# Shaping a minibinder for a bacterial PIN domain protein

A tryptophan marks this binding site. It lies near the start of the target, a bacterial PIN domain protein, in a hydrophobic patch it shares with phenylalanine and leucine side chains. Beside the patch runs a helix that displays charged residues, leucines, alanines and glutamines. The binder is an 86-residue minibinder.

Target sequence: MILIDSCGWLEFLADGPLAEDFAPYFKKPEEILTPAIVIYEVTKKIWQEQGKEKALLIAAQMQQTKIVPLDINLALGAAEVAIRYGLPMADAIIYATGSAFGCRVVTSDQHFKDLPGVIYFAK

Starting binder sequence: RNLFGGEPPISADEFLDQLRALAREMADVANDPDARDRRRDIARRILDAARRYQGSGMGPDDVVWLFRELFPGLPDATAALAEALQ

Predicted complex (target, then binder):
Amino acid sequence: MILIDSCGWLEFLADGPLAEDFAPYFKKPEEILTPAIVIYEVTKKIWQEQGKEKALLIAAQMQQTKIVPLDINLALGAAEVAIRYGLPMADAIIYATGSAFGCRVVTSDQHFKDLPGVIYFAK
Amino acid sequence: RNLFGGEPPISADEFLDQLRALAREMADVANDPDARDRRRDIARRILDAARRYQGSGMGPDDVVWLFRELFPGLPDATAALAEALQ
Repeated sequence: MILIDSCGWLEFLADGPLAEDFAPYFKKPEEILTPAIVIYEVTKKIWQEQGKEKALLIAAQMQQTKIVPLDINLALGAAEVAIRYGLPMADAIIYATGSAFGCRVVTSDQHFKDLPGVIYFAK
Repeated sequence: RNLFGGEPPISADEFLDQLRALAREMADVANDPDARDRRRDIARRILDAARRYQGSGMGPDDVVWLFRELFPGLPDATAALAEALQ
């Protein structure tokens, strides 16, 4: 299983410059781990740019992946990685969730670039 | 780009347009005790539209969830869809 960061979802959906790099990770939704905060970030962006109906459609499709809510153990793990690596809150939650489930994080966010267990694509 | 499917026969906009039309059809027959076969046909067409958009990845439960969220003003149509897909 792998964890696709919010930027990877948005890059793929928008057919952006990195869409082909992310495409192999979108073949089997059952092999994707998705923190609930990634749903928040993706659906908010789609809602703002394309409207509520398209955001709801994307949310329905994201629910075909393994959804992981933020619980107390993940919140404590996120606090630890935020302090250790200087990560913003959302990135710390994403990274801690990936670590807790043994998943690599697939991302283009520079905050993750040199962290262990990250597949990073430079823009 | 389309999530999890190959190239879909219909776009997201076409799928949403079909869902709006099928929601109106279902609302018209949701509470008619003699319209069970019509409700089942409408439900099948909703699943067919979802399949054309994303293939088999969007199953009955996903479609009911989406329908409920898109059409919160049509609770009887959503209930009819959920019953027909059981």

All structures and outcomes here are computed, reflecting how a model rates the interface, and none is measured.

At the outset, the binder's N-terminal loop lays L3 and F4 against target W9 and its neighbors. The binder's three helices meet the target helix that runs from E53 to Q64. Each variant is compared with the reference, the best design up to that point, which is initially the starting binder.

## The helical interface

Problem: What does L70W, in the binder's third helix, do to the design?

Solution: It is predicted to impair binding severely. Binder L70 rests against target E53 and L56, whereas the tryptophan variant has no reliable modelled pose. The large, rigid indole may not fit the space that leucine fills. The reference is unchanged.

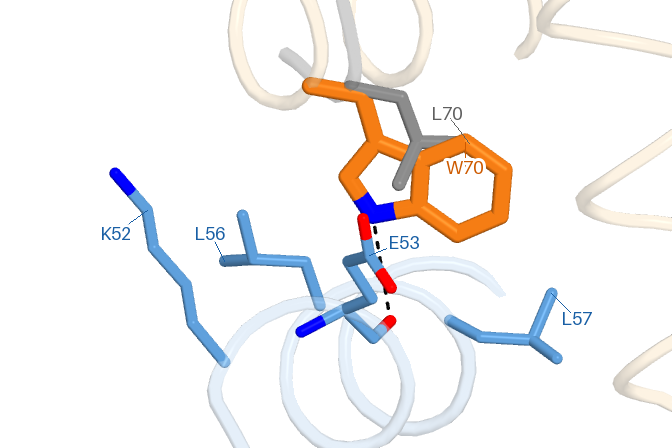
L70W near target K52, E53, L56 and L57, with the old side chain in gray, the new one in orange and target residues in blue. Each close-up shows one of several predicted models, with close polar atoms joined by dashes; the text goes by what most predictions agree on, which may be fewer bonds.

Problem: How does L70N fare at the same position?

Solution: Affinity is expected to fall sharply, and the model again cannot place the binder with confidence. Asparagine is close to leucine in size but offers target L56 a polar amide. Taken together, the variants suggest that both shape and hydrophobicity matter here, and L70 stays.

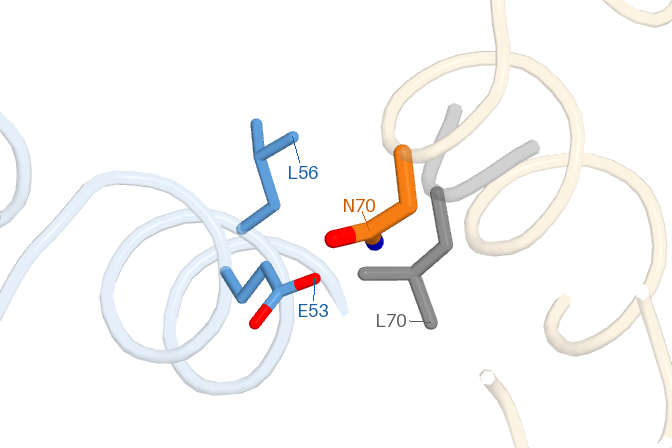
L70N beside target E53 and L56.

Problem: What follows from W65E, also in the third helix?

Solution: This replacement is predicted to be very harmful. Binder W65 covers target A59, A60 and Q63, where the short alanine side chains leave room for a broad ring. Glutamate probably covers that surface poorly and brings an unpaired charge, though the variant's pose is too uncertain to confirm this. It is dropped.

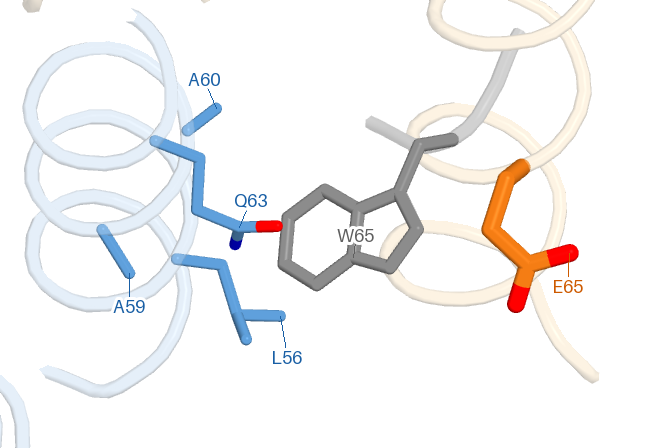
W65E with target L56, A59, A60 and Q63.

Problem: In the binder's first helix, what is the effect of D13Y?

Solution: A large loss of affinity is expected. Binder D13 forms a salt bridge with target K54, which a neutral tyrosine cannot reproduce. No dependable pose emerges, so the lost charge and the added bulk are both possible causes. D13 is retained.

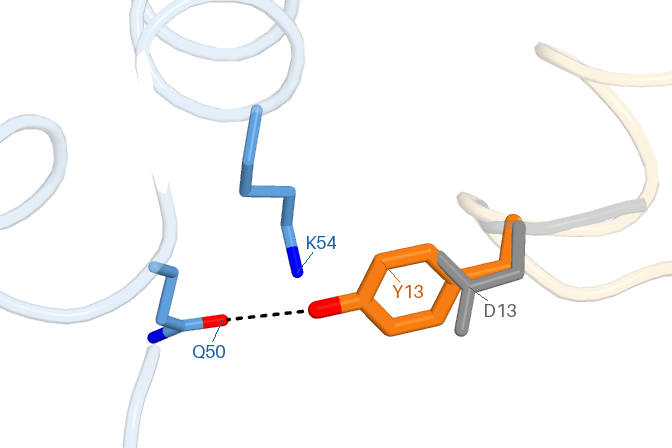
D13Y near target Q50 and K54.

## The aromatic patch and the neighboring helix

Problem: What happens with L3I in the binder's N-terminal loop?

Solution: It is predicted to be harmless, with no clear gain. Isoleucine meets the same target residues as leucine: W9, F12, L13, F26 and Q61. Elsewhere, binder Y53 gains a hydrogen bond to target Q61, while binder F4 loses touch with target I32. The patch seems to accept either aliphatic shape, and the reference keeps L3.

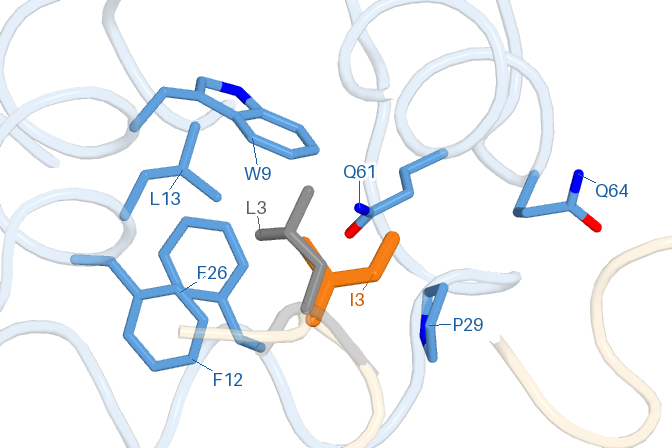
L3I among target W9, F12, L13, F26 and Q61.

Problem: How does the design respond to A12I in the first helix?

Solution: The replacement is predicted to impair binding. Binder A12 only grazes target L57, and with isoleucine the modelled pose becomes unreliable. A side chain that branches close to the backbone may crowd this spot, and it also suits a helix less well than alanine. The variant is set aside.

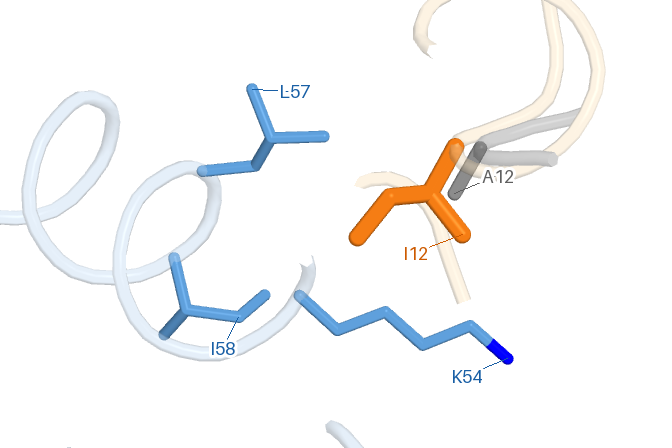
A12I near target K54, L57 and I58.

Problem: What does W65Q do in the third helix?

Solution: It is expected to reduce affinity, and it leaves the binder's placement in doubt. Glutamine carries no charge, so charge alone is unlikely to explain the glutamate result. Both variants more probably lack a broad nonpolar face to lay over target A59 and A60. W65 remains.

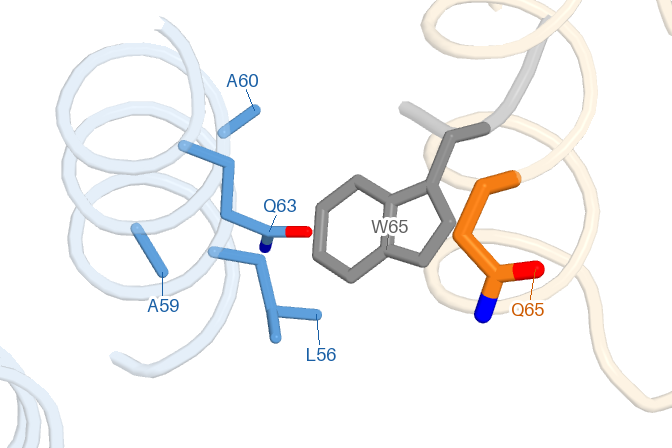
W65Q with target L56, A59, A60 and Q63.

Problem: What is the outcome of A12G in the first helix?

Solution: Predicted binding is essentially unchanged. Glycine brushes target L57 just as alanine does, which suggests that the methyl group contributes little to the interface. With nothing gained, the reference keeps A12.

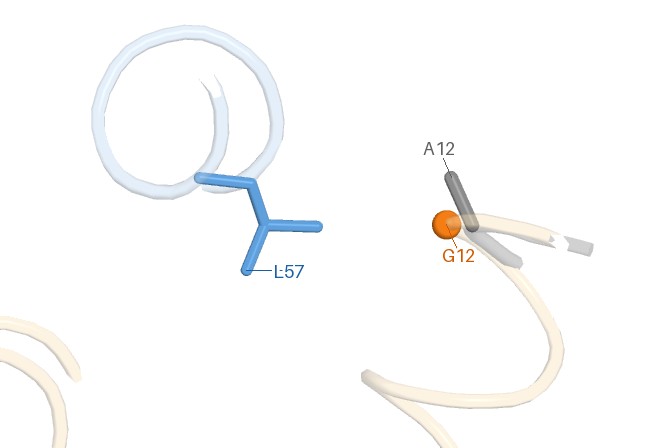
A12G beside target L57.

Problem: How does L66F, in the third helix, affect the design?

Solution: It is predicted to be harmful. Binder L66 nestles among target L56, L57 and A60, but the phenylalanine variant yields no trustworthy pose. Both side chains are hydrophobic, so the likelier difficulty is fitting a longer, flat ring into this space. L66 stays.

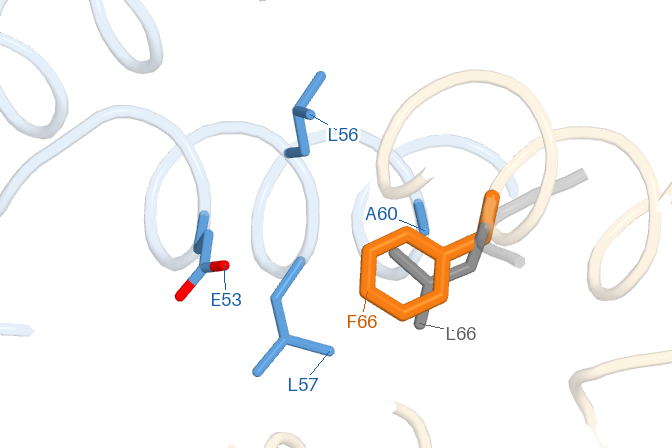
L66F near target E53, L56, L57 and A60.

Problem: Back in the first helix, what comes of D13E?

Solution: Lower affinity is expected, although the penalty is smaller than with tyrosine. Glutamate keeps the negative charge that pairs binder D13 with target K54, yet the pose is uncertain. Its extra methylene may put the carboxylate in the wrong place, implying that reach matters as well as charge. Aspartate is kept.

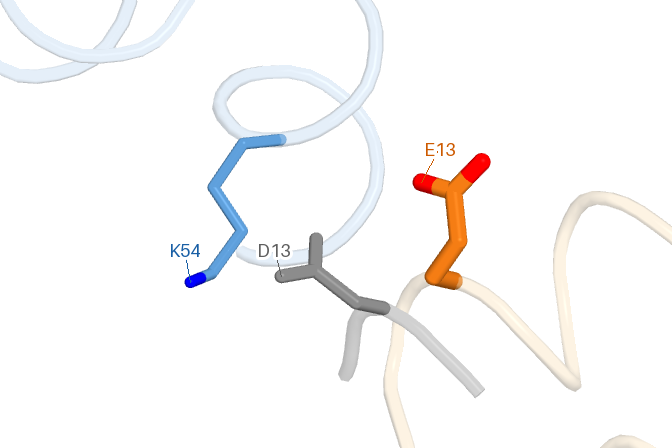
D13E beside target K54.

## The binder's loops

Problem: What does S56P do in the loop between the binder's second and third helices?

Solution: It is predicted to improve binding greatly. Neither serine nor proline makes lasting contact with the target, but their neighbors engage it more closely. Binder Q54 gains a hydrogen bond to the backbone of target L57 and uses its own backbone to bond with target Q64. Binder M58 also settles against Q64. Proline restricts backbone motion, so it plausibly holds the loop in a shape that suits this helix. The variant becomes the reference.

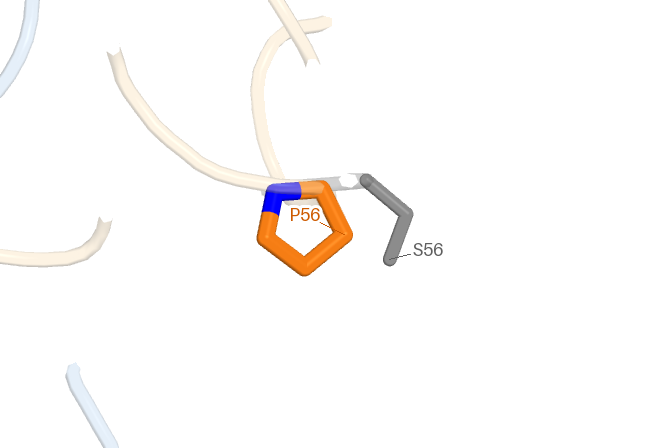
S56P, with no target residue near enough to be drawn.

Problem: With P56 in place, what is the effect of N2T in the N-terminal loop?

Solution: This replacement is expected to enhance affinity. Binder N2 hydrogen-bonds to target Q61, whereas threonine merely skims target F12, and binder F4 loses its contact with target Q64. These losses do not explain the gain. Threonine might favor a useful loop conformation, but that is conjecture. The reference now carries N2T/S56P.

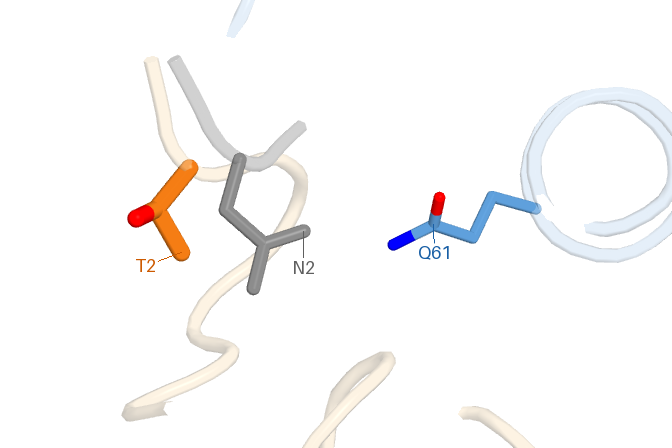
N2T near target Q61.

## Along the target helix

Problem: How does R20Y, in the binder's first helix, compare with the reference?

Solution: It is predicted to impair binding. Binder R20 makes a salt bridge with target E53, while tyrosine lies against that glutamate and hydrogen-bonds to it. Contact survives, but a neutral hydroxyl appears to be a poor substitute for the opposite charge. R20 is retained.

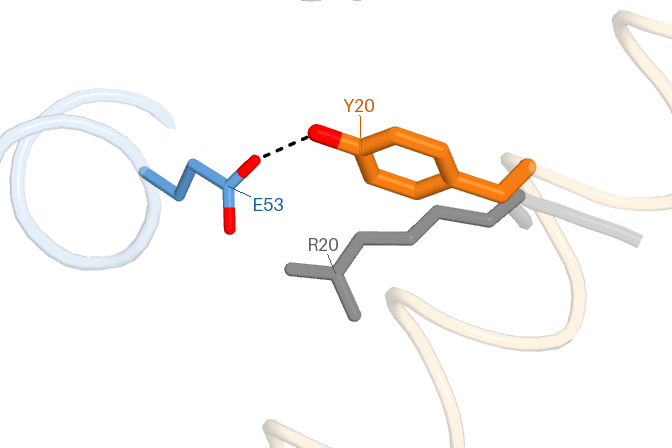
R20Y beside target E53.

Problem: What happens when the third helix receives W65F?

Solution: Affinity is expected to drop steeply. In this reference, binder W65 contacts target A60 and Q63, and phenylalanine holds on to Q63 alone. The smaller ring seems unable to cover the alanine surface in this arrangement, so the variant is dropped.

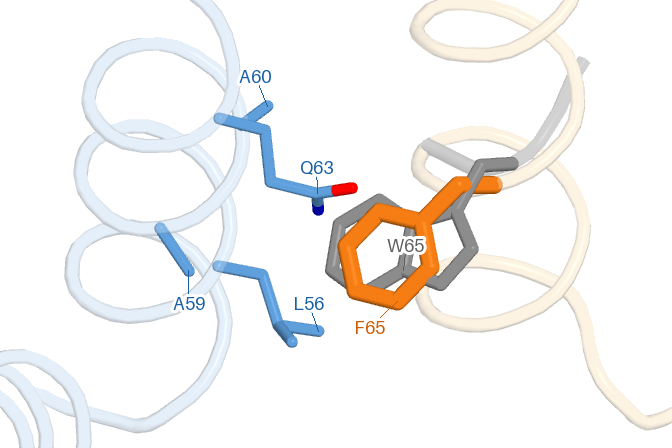
W65F with target L56, A59, A60 and Q63.

Problem: What does D62Q, a turn earlier in that helix, change?

Solution: It is predicted to be helpful. Binder D62 has no persistent target partner, but glutamine leans against target Q63. Binder F4 regains target Q64, the backbone of binder G57 hydrogen-bonds to Q64, and binder W65 reaches target L56. A longer, uncharged side chain may let this end of the helix seat more snugly. The reference becomes N2T/S56P/D62Q.

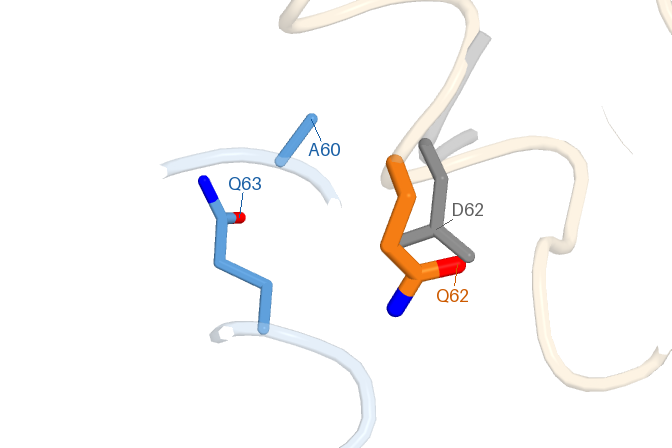
D62Q near target A60 and Q63.

Problem: How does F15Y fare in the first helix?

Solution: It is expected to leave affinity about where it is. Either ring lies against target L57, and the added hydroxyl finds no target partner. The shared aromatic ring presumably provides the useful contact, and the reference keeps F15.

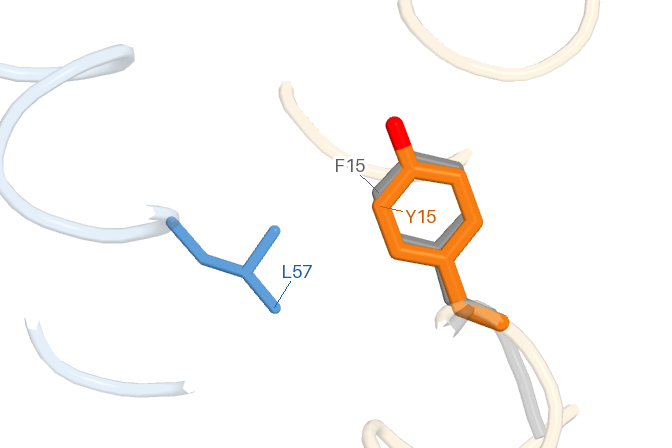
F15Y beside target L57.

Problem: What is the result of A12W in the same helix?

Solution: The replacement is predicted to be harmful. Binder A12 lightly touches target K54 and L57, and tryptophan presses more fully against both. However, the salt bridge between binder D13 and target K54 disappears. Bulk here apparently costs more than it adds, in keeping with the isoleucine and glycine results. A12 stays.

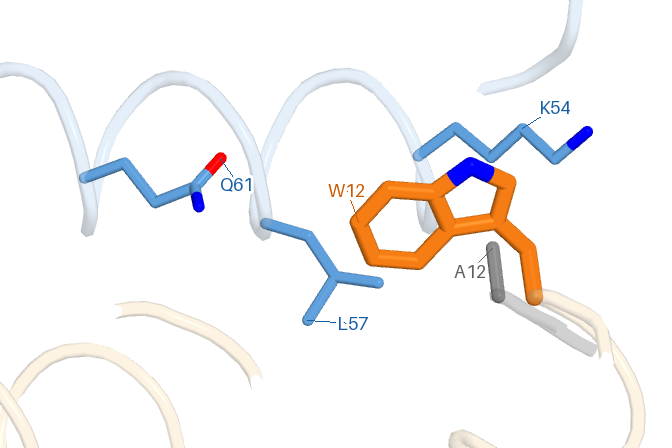
A12W near target K54, L57 and Q61.

Problem: What does W65F do in a reference that contains Q62?

Solution: This time it is predicted to be harmless. Phenylalanine gives up tryptophan's contact with target L56 but keeps A59, A60 and Q63. Binder A12 moves against target K54, and binder Q62 hydrogen-bonds to the backbone of target Q63, while the bond from binder G57 to target Q64 is lost. The two W65F variants differ only by D62Q, so glutamine seems to help the smaller ring cover the alanines. With no clear gain, W65 is kept.

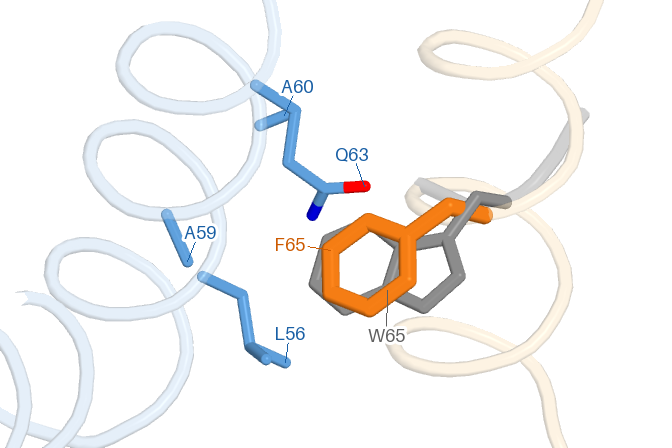
W65F in the Q62 background, with target L56, A59, A60 and Q63.

## The complex as a whole

The best design overall carries N2T/S56P/D62Q. It is predicted to bind far better than the starting binder, and its interface is modelled with confidence.

Final binder sequence: RTLFGGEPPISADEFLDQLRALAREMADVANDPDARDRRRDIARRILDAARRYQGPGMGPDQVVWLFRELFPGLPDATAALAEALQ

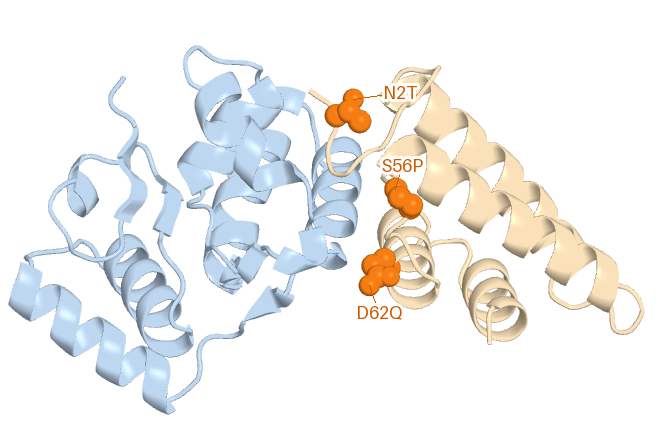
The final complex, with the target in pale blue, the binder in pale orange and the side chains that differ from the start as orange spheres.

## What this target wants from a binder

The predictions favor hydrophobic side chains on the patch around target W9, supplied by binder L3 and F4. Isoleucine serves about as well at position 3, while position 4 is untested. On the target helix, they favor leucines at binder positions 66 and 70 against L56, and phenylalanine or tyrosine at 15 against L57. Binder position 65 calls for an aromatic ring over target A59, A60 and Q63. Tryptophan is the safer choice, since phenylalanine matches it only in the design with Q62.

At the charged end of the site, the predictions favor short, acidic binder D13 opposite target K54 and basic binder R20 opposite target E53. At the other end, they favor binder P56, which appears to position its neighbors along target Q64, and binder Q62 against target Q63. Threonine is preferred to asparagine at binder position 2, for reasons the contacts leave open.

The binder changes to avoid, by these predictions, are bulk at position 12, aromatic rings at 66 or 70, polar side chains at 65 or 70, and loss or lengthening of the D13 carboxylate. Extra contact is not enough when it comes at the expense of either salt bridge.